The binder covers a patch of loops, strand edges and a little helix on a DUF3109 family protein from Candidatus Kryptonia, a surface where aromatic side chains lie among many acidic ones. All structures and binding effects here are model predictions, not experimental findings.

Target sequence: MESTVKTSASEREIVQVKNYKIDTLVFTAGFVPFCNVPVCRATCCYWGVYVDVKEREKILEYKDLILKYMDETQPHDVELWFEKEEWDDADFPSGKCVGTNVYNGKCVFLTKEGYCVLQIAAEKNGMYKWALKPFYCCIYPLTFWEGVLTYDDGHAQDLPYCGINAVHNHAGPVVEICKNEFVYVLGEDGYAELLEIYKKWKQENSNISGVK

Starting binder: MSNLEKLLEGIEDESVFQEILSGLPEPVREKVEYVFDVIIEEGPERLSEEDVKELFRRQGVNFQSAKMFIRRLAKKVEGTPAATALENLVNIIS

Folding the sequences together gives this model.
């Protein structure tokens, strides 16, 4: 008996900027103009995050600094910060990732107020705000999937403030709203190139419908 | 035994397995349920691991987020047949 698995899923439409493949979902998906931790309580961080094993090394190098800003809800035993198991994953620069642990119902690095201690520690000590923060936390709602920069719509669907279903809070498409995240990945000139591609894409899709 | 046959071994009671899957966020849960439904309906001998991976890719659900939630659930139910099924699924789609 022959397999008859059929899929009707849409193929990803991809544009190229520098050496990056980018999913055109970023041209249409909406997002909030800013995080609002007092409202959302950083629910996006409740399950932890994958980090590159080199990012783990850097975070552990700064353990004494990070511990200074942890509160009583966070684990002060550094052995509790990361899961023990590592995973092969080509969407991480070293090819390997590891998860942050969950402690008291949230990522180990999340304060009781819902702020990331890795960002707090960096900012309070004259470092760039994302110097200690994991890459995928910095670029959220963006992510990489099989080498393609895209919108993390699977994760975002469960988020009541910023998620894909919270459209009343959205201010525009991700490509317009998330400039800082795109610049972090692509650089200023890469983002400018992406915006030119977006403008052409938008015009072409308007012309397909016969509306300008 | 194929990895797809191993997935089905982890499901001794479909209603219990569905109750365990409720621990996943709805978009991820729907994908996992759909994949298992397809494997059950078609039979594991009629599918490849690549077929299963393609089932996960469609509809725009982010693949990395799905793997993370499935792994977390497998750890939460460690020692059960469901945990084995979930771990095998992650291995196939990784």
């Amino acid at each position: 008996m022959e397999s008859t698995v059929k899929t009707s899923a849409s193929e990803r439409e991809i544009v190229q900027v520098k050496n990056y493949k980018i999913d055109t979902l970023v041209f249409t998906a909406g997002f909030v103009p800013f995080c609002n931790v007092p409202v959302c309580r950083a629910t996006c961080c409740y399950w932890g995050v994958y980090v590159d094993v080199k990012e783990r090394e850097k975070i552990l190098e700064y353990k004494d600094l990070i511990l200074k800003y942890m509160d009583e809800t966070q684990p002060h035993d550094v052995e509790l910060w990361f899961e023990k198991e590592e995973w092969d994953d080509a969407d991480f620069p070293s090819g390997k990732c590891v998860g942050t642990n969950v402690y008291n119902g949230k990522c180990v690095f999340l304060t009781k107020e819902g702020y990331c201690v890795l960002q707090i520690a960096a900012e309070k000590n004259g470092m760039y705000k994302w110097a200690l923060k994991p890459f995928y936390c910095c670029i959220y709602p963006l992510t990489f999937w099989e080498g393609v920069l895209t919108y993390d719509d699977g994760h975002a669907q469960d988020l009541p403030y910023c998620g894909i279903n919270a459209v009343h809070n959205h201010a525009g498409p991700v490509v317009e709203i998330c400039k800082n995240e795109f610049v972090y990945v692509l650089g200023e000139d890469g983002y400018a190139e992406l915006l030119e591609i977006y403008k052409k894409w938008k015009q072409e899709n308007s012309n397909i419908s016969g509306v300008k | 035994m194929s990895n797809l046959e191993k997935l089905l071994e982890g499901i001794e009671d479909e209603s219990v397995f569905q109750e365990i899957l409720s621990g996943l966020p709805e978009p991820v849960r729907e994908k996992v349920e759909y994949v298992f439904d397809v494997i059950i309906e078609e039979g594991p001998e009629r599918l490849s691991e690549e077929d299963v991976k393609e089932l996960f890719r469609r509809q725009g659900v982010n693949f990395q987020s799905a793997k993370m939630f499935i792994r977390r659930l497998a750890k939460k139910v460690e020692g059960t047949p469901a945990a084995t099924a979930l771990e095998n699924l992650v291995n196939i789609i990784s």

Each trial mutates the parent, meaning the best design so far, and is compared with it.

Trial 1 is R71W in binder helix 5, where the arginine rests against target Trp87. Carrying R71W, the modelled complex appears less stable than the parent's. No reliable pose emerges. The rigid indole may fit poorly where a flexible chain lay, and it removes a positive charge from an acidic neighbourhood.

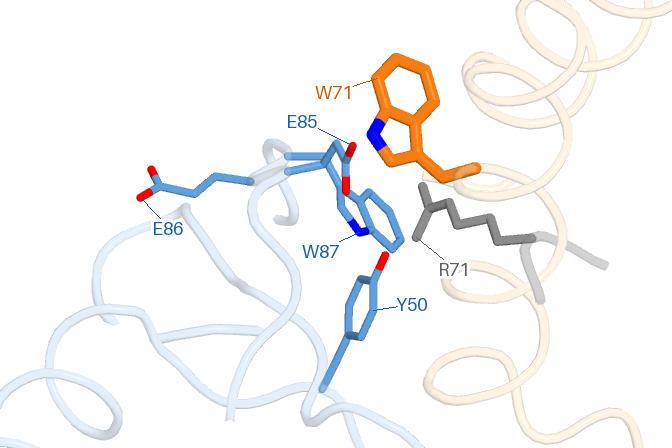
R71W near target Tyr50, Glu85, Glu86 and Trp87, with the old side chain gray, the new one orange and target residues blue. These views use one predicted model apiece and draw its polar contacts as dashes; the description keeps to bonds found in a majority of the models.

Trial 2 pairs D51S, at a helix 4 site with no lasting target contact, with F63W in helix 5, where the phenylalanine leans on target Trp145. The prediction: no change in binding. The new tryptophan keeps that contact and reaches target Glu146, while Ser51 stays clear. There seems to be room for a larger ring but little reward, and the parent stays.

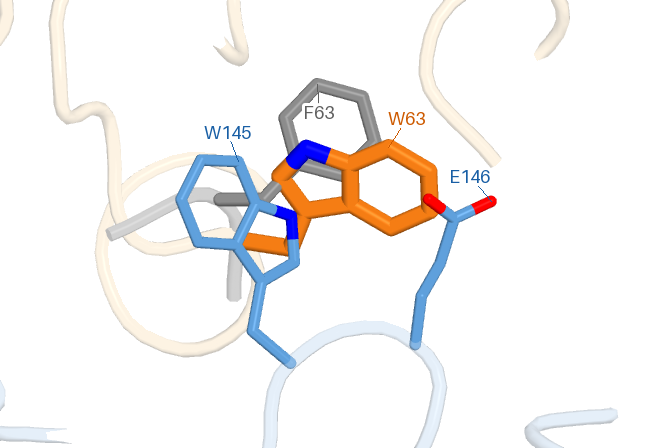
F63W beside target Trp145 and Glu146.

Trial 3 combines R57E, F63I and K75V. Binder Arg57 and Phe63 both touch target Trp145, and Arg57 and Lys75 form salt bridges to target Glu146 and Glu83, respectively. With these in the binder, it is likely poorer than the parent. Its placement is uncertain. Losing both bridges and an aromatic contact could explain this, though the blame cannot be divided.

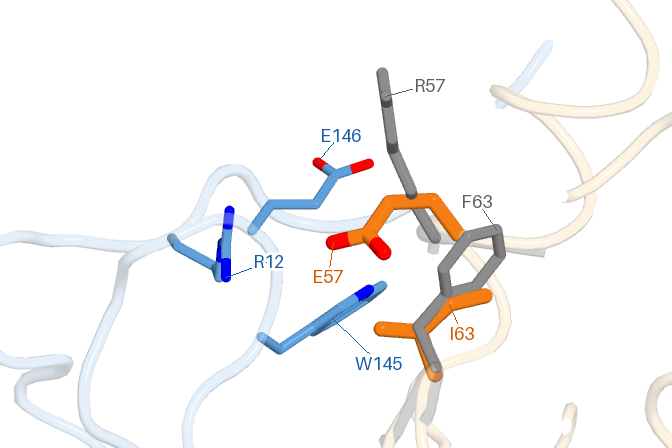
R57E and F63I overlaid on the parent's pose, with target Arg12, Trp145 and Glu146.

Trial 4 makes P25S, D51E and F69L. Binder loop residue Pro25 touches target Asp158, Asp51 has no regular partner, and Phe69 in helix 5 lies against target Trp47 and His155. With these in place, predicted binding falls. The model settles on no pose, so the cause is unresolved.

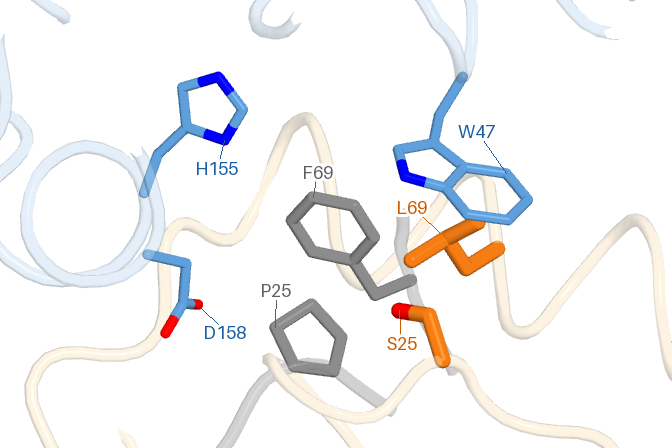
F69L and P25S with target Trp47, His155 and Asp158.

Trial 5 is R46D, in a loop grazing target Thr4, with R58V, in helix 4 grazing target Lys6 and Thr7. For this pair, the model expects binding to hold. Neither replacement keeps a contact. The binder shifts, its Arg57 losing target Glu146 as its Gln64 gains a hydrogen bond to the target Phe144 backbone. Such exchanges may cancel out, and the parent is retained.

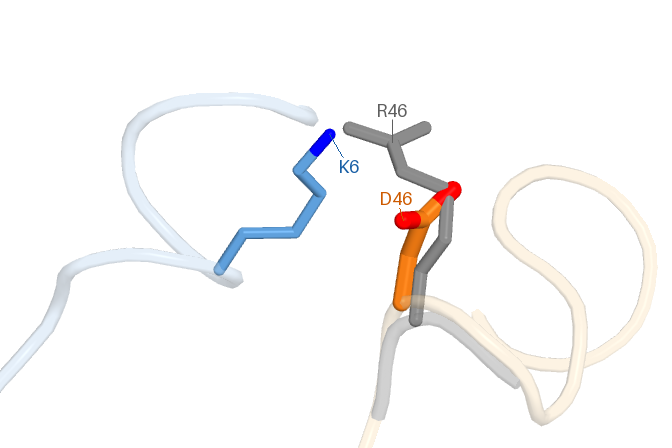
R46D near target Lys6, with the old binder overlaid on the new pose.

Trial 6 joins P27A and F69D. The proline, in helix 3, touches target Gln157 and Asp158, and the phenylalanine touches target Trp47 and His155. Upon these mutations, the complex is predicted to form more readily. Ala27 keeps only Asp158, while Asp69 hydrogen-bonds to His155. Binder Lys67 and Arg71 gain salt bridges to target Asp91 and Asp89, respectively. A polar partner may suit the histidine, but neither mutation is tested alone. Both carry forward.

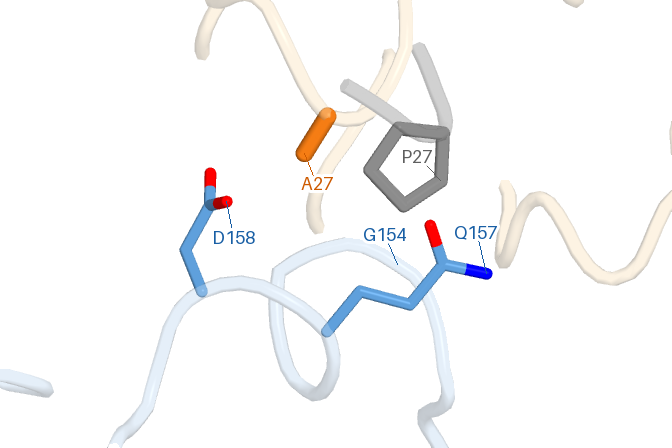
P27A with target Gly154, Gln157 and Asp158.

Trial 7 is F56L, at a helix 4 position without a persistent target contact. Carrying F56L, the modelled complex appears much more stable than the parent's. The pose moves, and binder Leu56, Asn62 and Gln64 all settle against target Trp145, while binder Lys31 pairs with target Asp153. The smaller hydrophobic side chain plausibly lets the binder close around the tryptophan. This becomes the parent.

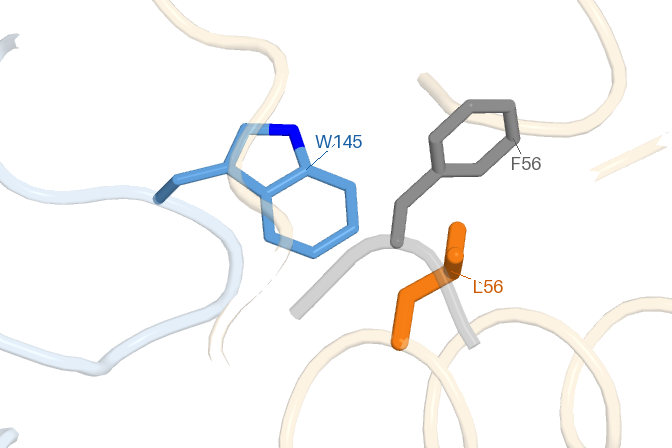
F56L beside target Trp145, with the old binder overlaid on the new pose.

Trial 8 is P44K, in a binder loop that makes no steady contact at this position. The prediction: a far worse binder. The lysine finds no partner either, yet the pose changes and the new Leu56 and Lys31 contacts disappear. The effect seems indirect, and the contacts do not reveal its origin.

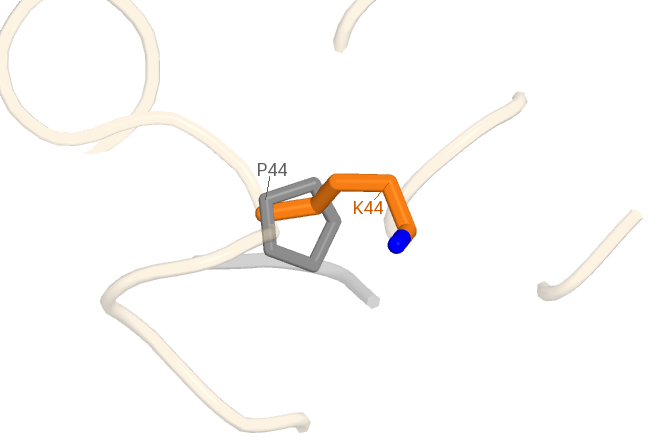
P44K, with no target residue close enough to draw.

Trial 9 makes Q64F and D69Y in helix 5. The glutamine lies on target Thr143 and Trp145, and the aspartate hydrogen-bonds to target His155. With both in the binder, it is likely poorer than the parent. Phe64 adds target Phe92 and Tyr136, and Tyr69 adds target Trp47 while keeping the hydrogen bond. However, the binder shifts and its Lys53 loses a salt bridge to target Glu146. The extra bulk may buy local packing at the expense of overall fit.

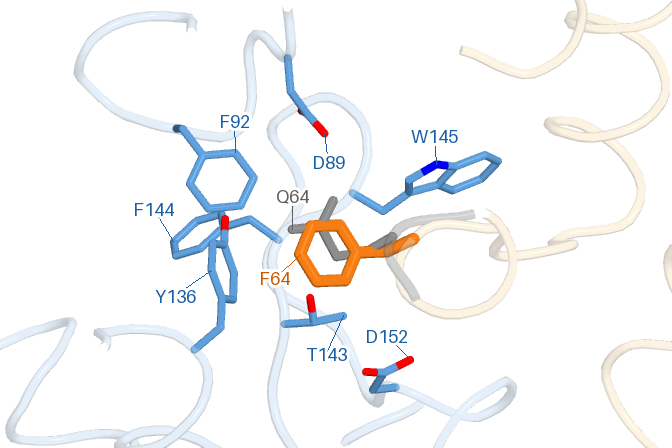
Q64F among target Phe92, Tyr136, Thr143 and Trp145.

Trial 10 brings together N3S in helix 1, the loop mutation P44K and E49D in helix 4, all at sites lacking stable target contacts. With these in place, predicted binding rises sharply. The new residues also stay off the target, but the binder reseats. Its Gly60 backbone hydrogen-bonds to target Arg12, its Asn62 bonds to target Asp152, and its Glu50 no longer crowds the like-charged target Glu146. The Leu56 and Lys31 contacts are lost. Since P44K alone fares badly, the gain apparently depends on one or both companions, by an unclear route. All three carry forward.

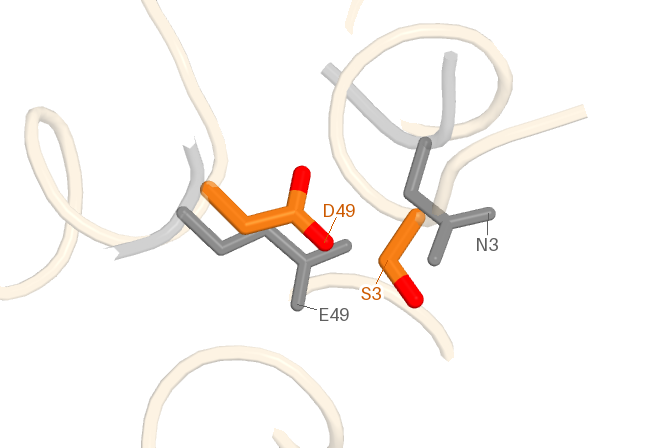
N3S and E49D, with the old binder overlaid on the new pose and no target residue in range.

Trial 11 combines E33K, N62L and F63Y. Binder Glu33 in helix 3 has no partner, loop residue Asn62 touches target Trp145 and hydrogen-bonds to target Asp152 and Asp153, and Phe63 contacts target Trp145 and Glu146. For this set, the model expects binding to fall steeply. Leu62 keeps only Trp145, and although Tyr63 bonds to Asp153, the shifted binder loses its link to target Arg12. Leucine's inability to replace the amide's hydrogen bonds may contribute.

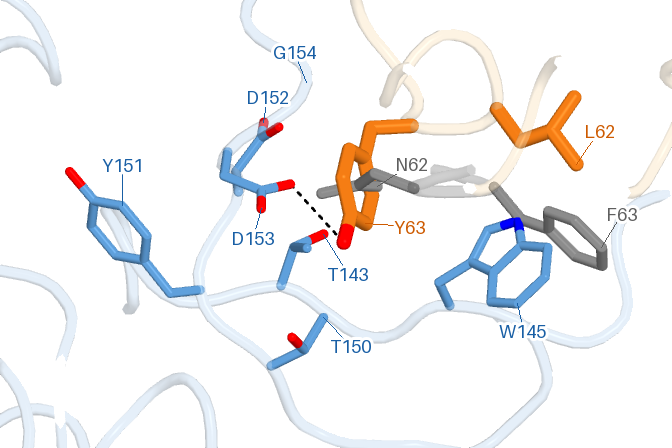
F63Y and N62L with target Trp145, Thr150, Asp152 and Asp153.

Trial 12 is Q59S in helix 4, where the glutamine only brushes target Ala9. Upon Q59S, the complex is predicted to form far less readily. The serine makes no lasting contact, and binder Gly60 and Asn62 lose their hydrogen bonds as the pose moves. The glutamine may help position the neighbouring loop.

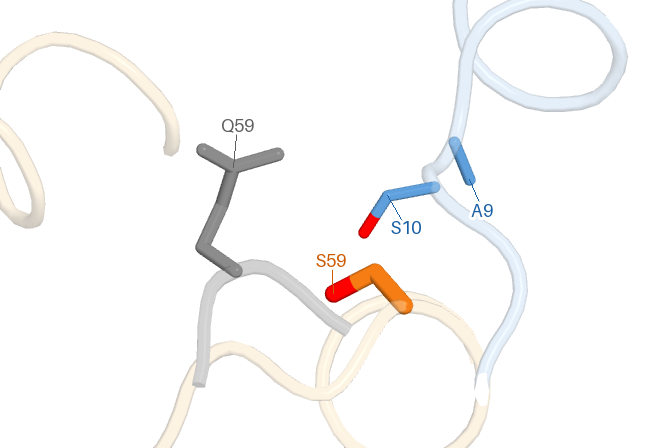
Q59S near target Ala9 and Ser10, with the old binder overlaid on the new pose.

Trial 13 makes A27Y, R57K and S65N. Binder Ala27 skims target Gly154 and Gln157, Arg57 pairs with target Glu146, and Ser65 in helix 5 sits against target Gly154 and His155. Carrying all three, the modelled complex appears far less stable than the parent's. No dependable pose results. Crowding near Gly154 is one possibility, as two small residues grow there.

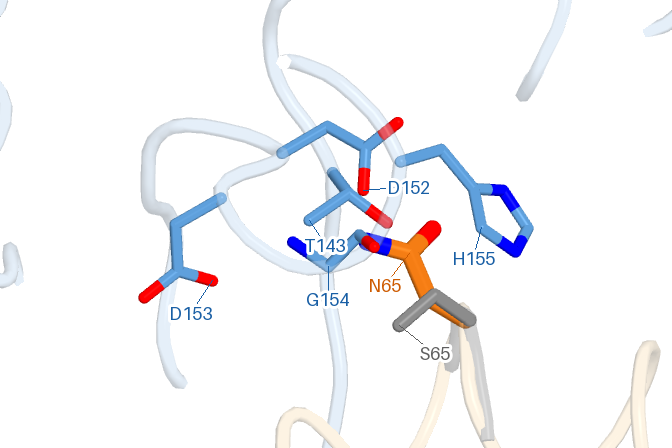
S65N overlaid on the parent's pose, with target Asp152, Asp153, Gly154 and His155.

Trial 14 pairs R71S with S94F. The arginine lies on target Tyr50 and Trp87 and bridges to target Asp89, while the binder's terminal serine touches Asp89 and shares a backbone hydrogen bond with target Ala90. The prediction: a much worse binder. The model cannot place it with confidence. Serine lacks arginine's reach and charge, a probable cost, though Phe94 may also interfere.

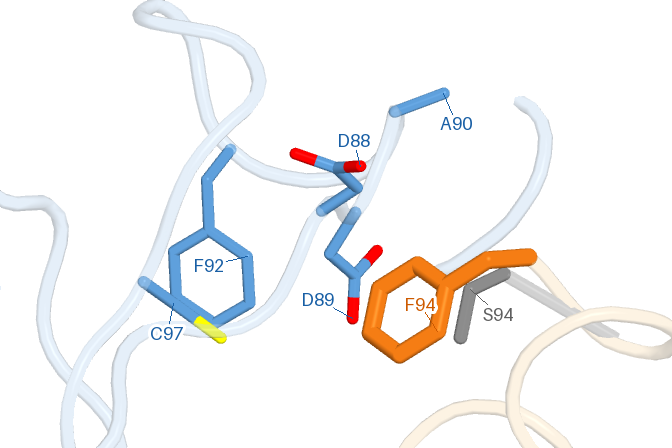
S94F overlaid on the parent's pose, with target Asp88, Asp89, Ala90 and Phe92.

Trial 15 is E54H, at a helix 4 site with no consistent target partner. With E54H in the binder, it is likely far poorer than the parent. The pose becomes uncertain, and the contacts offer no explanation.

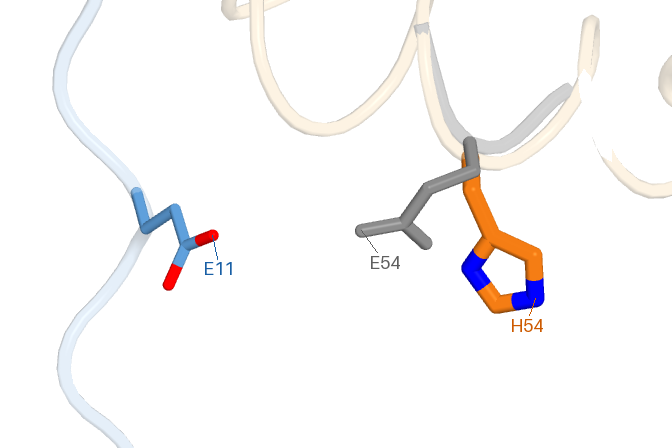
E54H overlaid on the parent's pose, near target Glu11.

Trial 16 combines Q59R, D69Y and S94N, replacing the binder residues that brush target Ala9, bond to target His155 and hold target Asp89 and Ala90, respectively. With these in place, predicted binding falls sharply. Tyr69 keeps the histidine bond and reaches target Trp47, but Arg59 and Asn94 only graze the target. Binder Asn62 loses its hydrogen bonds and Lys53 its salt bridge, suggesting that the shifted pose costs more than the ring contributes.

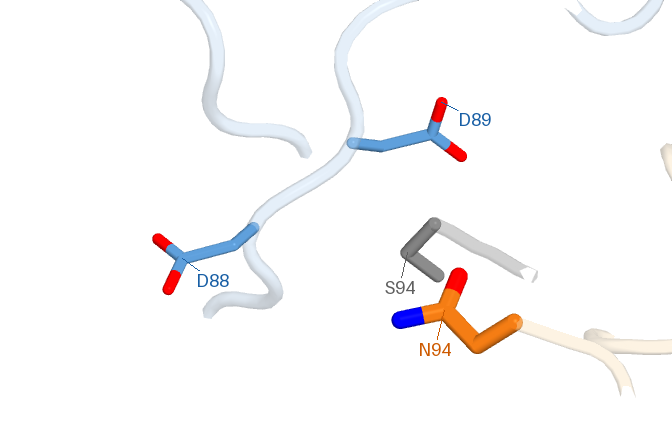
S94N beside target Asp88 and Asp89.

Trial 17 is E33Y, at a helix 3 site off the interface, with E87V in helix 6, where the binder's glutamate rests on target Trp87. For this pair, the model expects a large fall in binding. Neither new residue holds the target, and the displaced binder loses its bonds from Gly60 to target Arg12 and from Asn62 to target Asp152. Valine may be too short to reach the tryptophan, although its effect is not isolated.

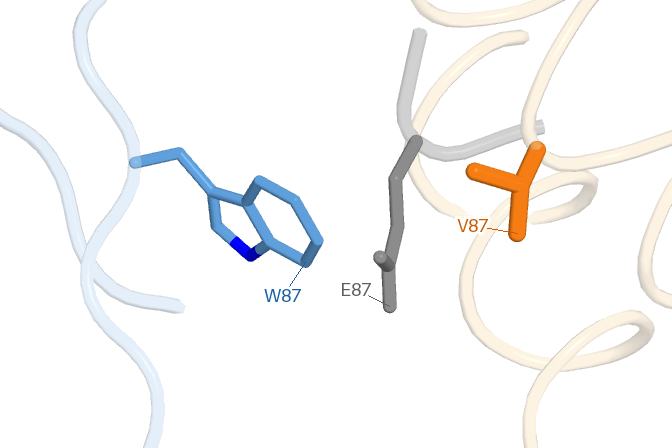
E87V near target Trp87.

The best design is that of trial 10, carrying N3S, P27A, P44K, E49D, F56L and F69D. It has a confidently modelled interface and is predicted to bind far better than the start.

Final binder: MSSLEKLLEGIEDESVFQEILSGLPEAVREKVEYVFDVIIEEGKERLSDEDVKELLRRQGVNFQSAKMDIRRLAKKVEGTPAATALENLVNIIS

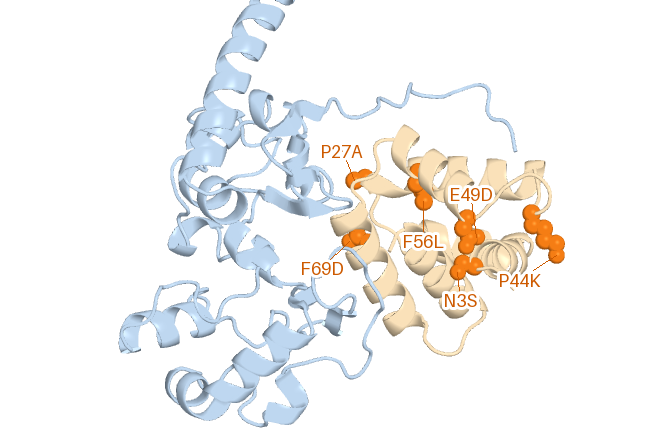
The final complex, with the target pale blue, the binder pale orange and side chains that differ from the start shown as orange spheres.

The predictions favor a binder that meets this target's acids with long, positive side chains. Binder Lys53 and Arg57 pair with target Glu146, Arg58 with Glu11, Lys67 with Asp89 and Asp91, and Arg72 and Lys75 with Glu83. Binder Arg71 both bridges to target Asp89 and lies on target Tyr50 and Trp87, and neither variant replacing it yields a reliable pose.

The target's rings call for fitted packing, with an aromatic residue at binder position 63 on Trp145, binder Met68 on Trp47, Tyr50 and His155, and binder Glu87 and Val90 on Trp87. Leucine is favored over phenylalanine at binder position 56, even without a final target contact. Modest polar groups complete the fit: binder Asn62 toward target Asp152 and Asp153, Gln64 toward Tyr136 and Phe144, and Ser65 and Asp69 toward His155, with backbone bonds from binder Gly60 and Ser94.

The predictions discourage shortening binder Gln59, putting histidine at 54 and, on the evidence of combined mutations only, adding bulk at 64, 65 or 69 or making 62 hydrophobic. Positions that scarcely touch the target are not safe to change by default, since mutations there can move the whole modelled interface.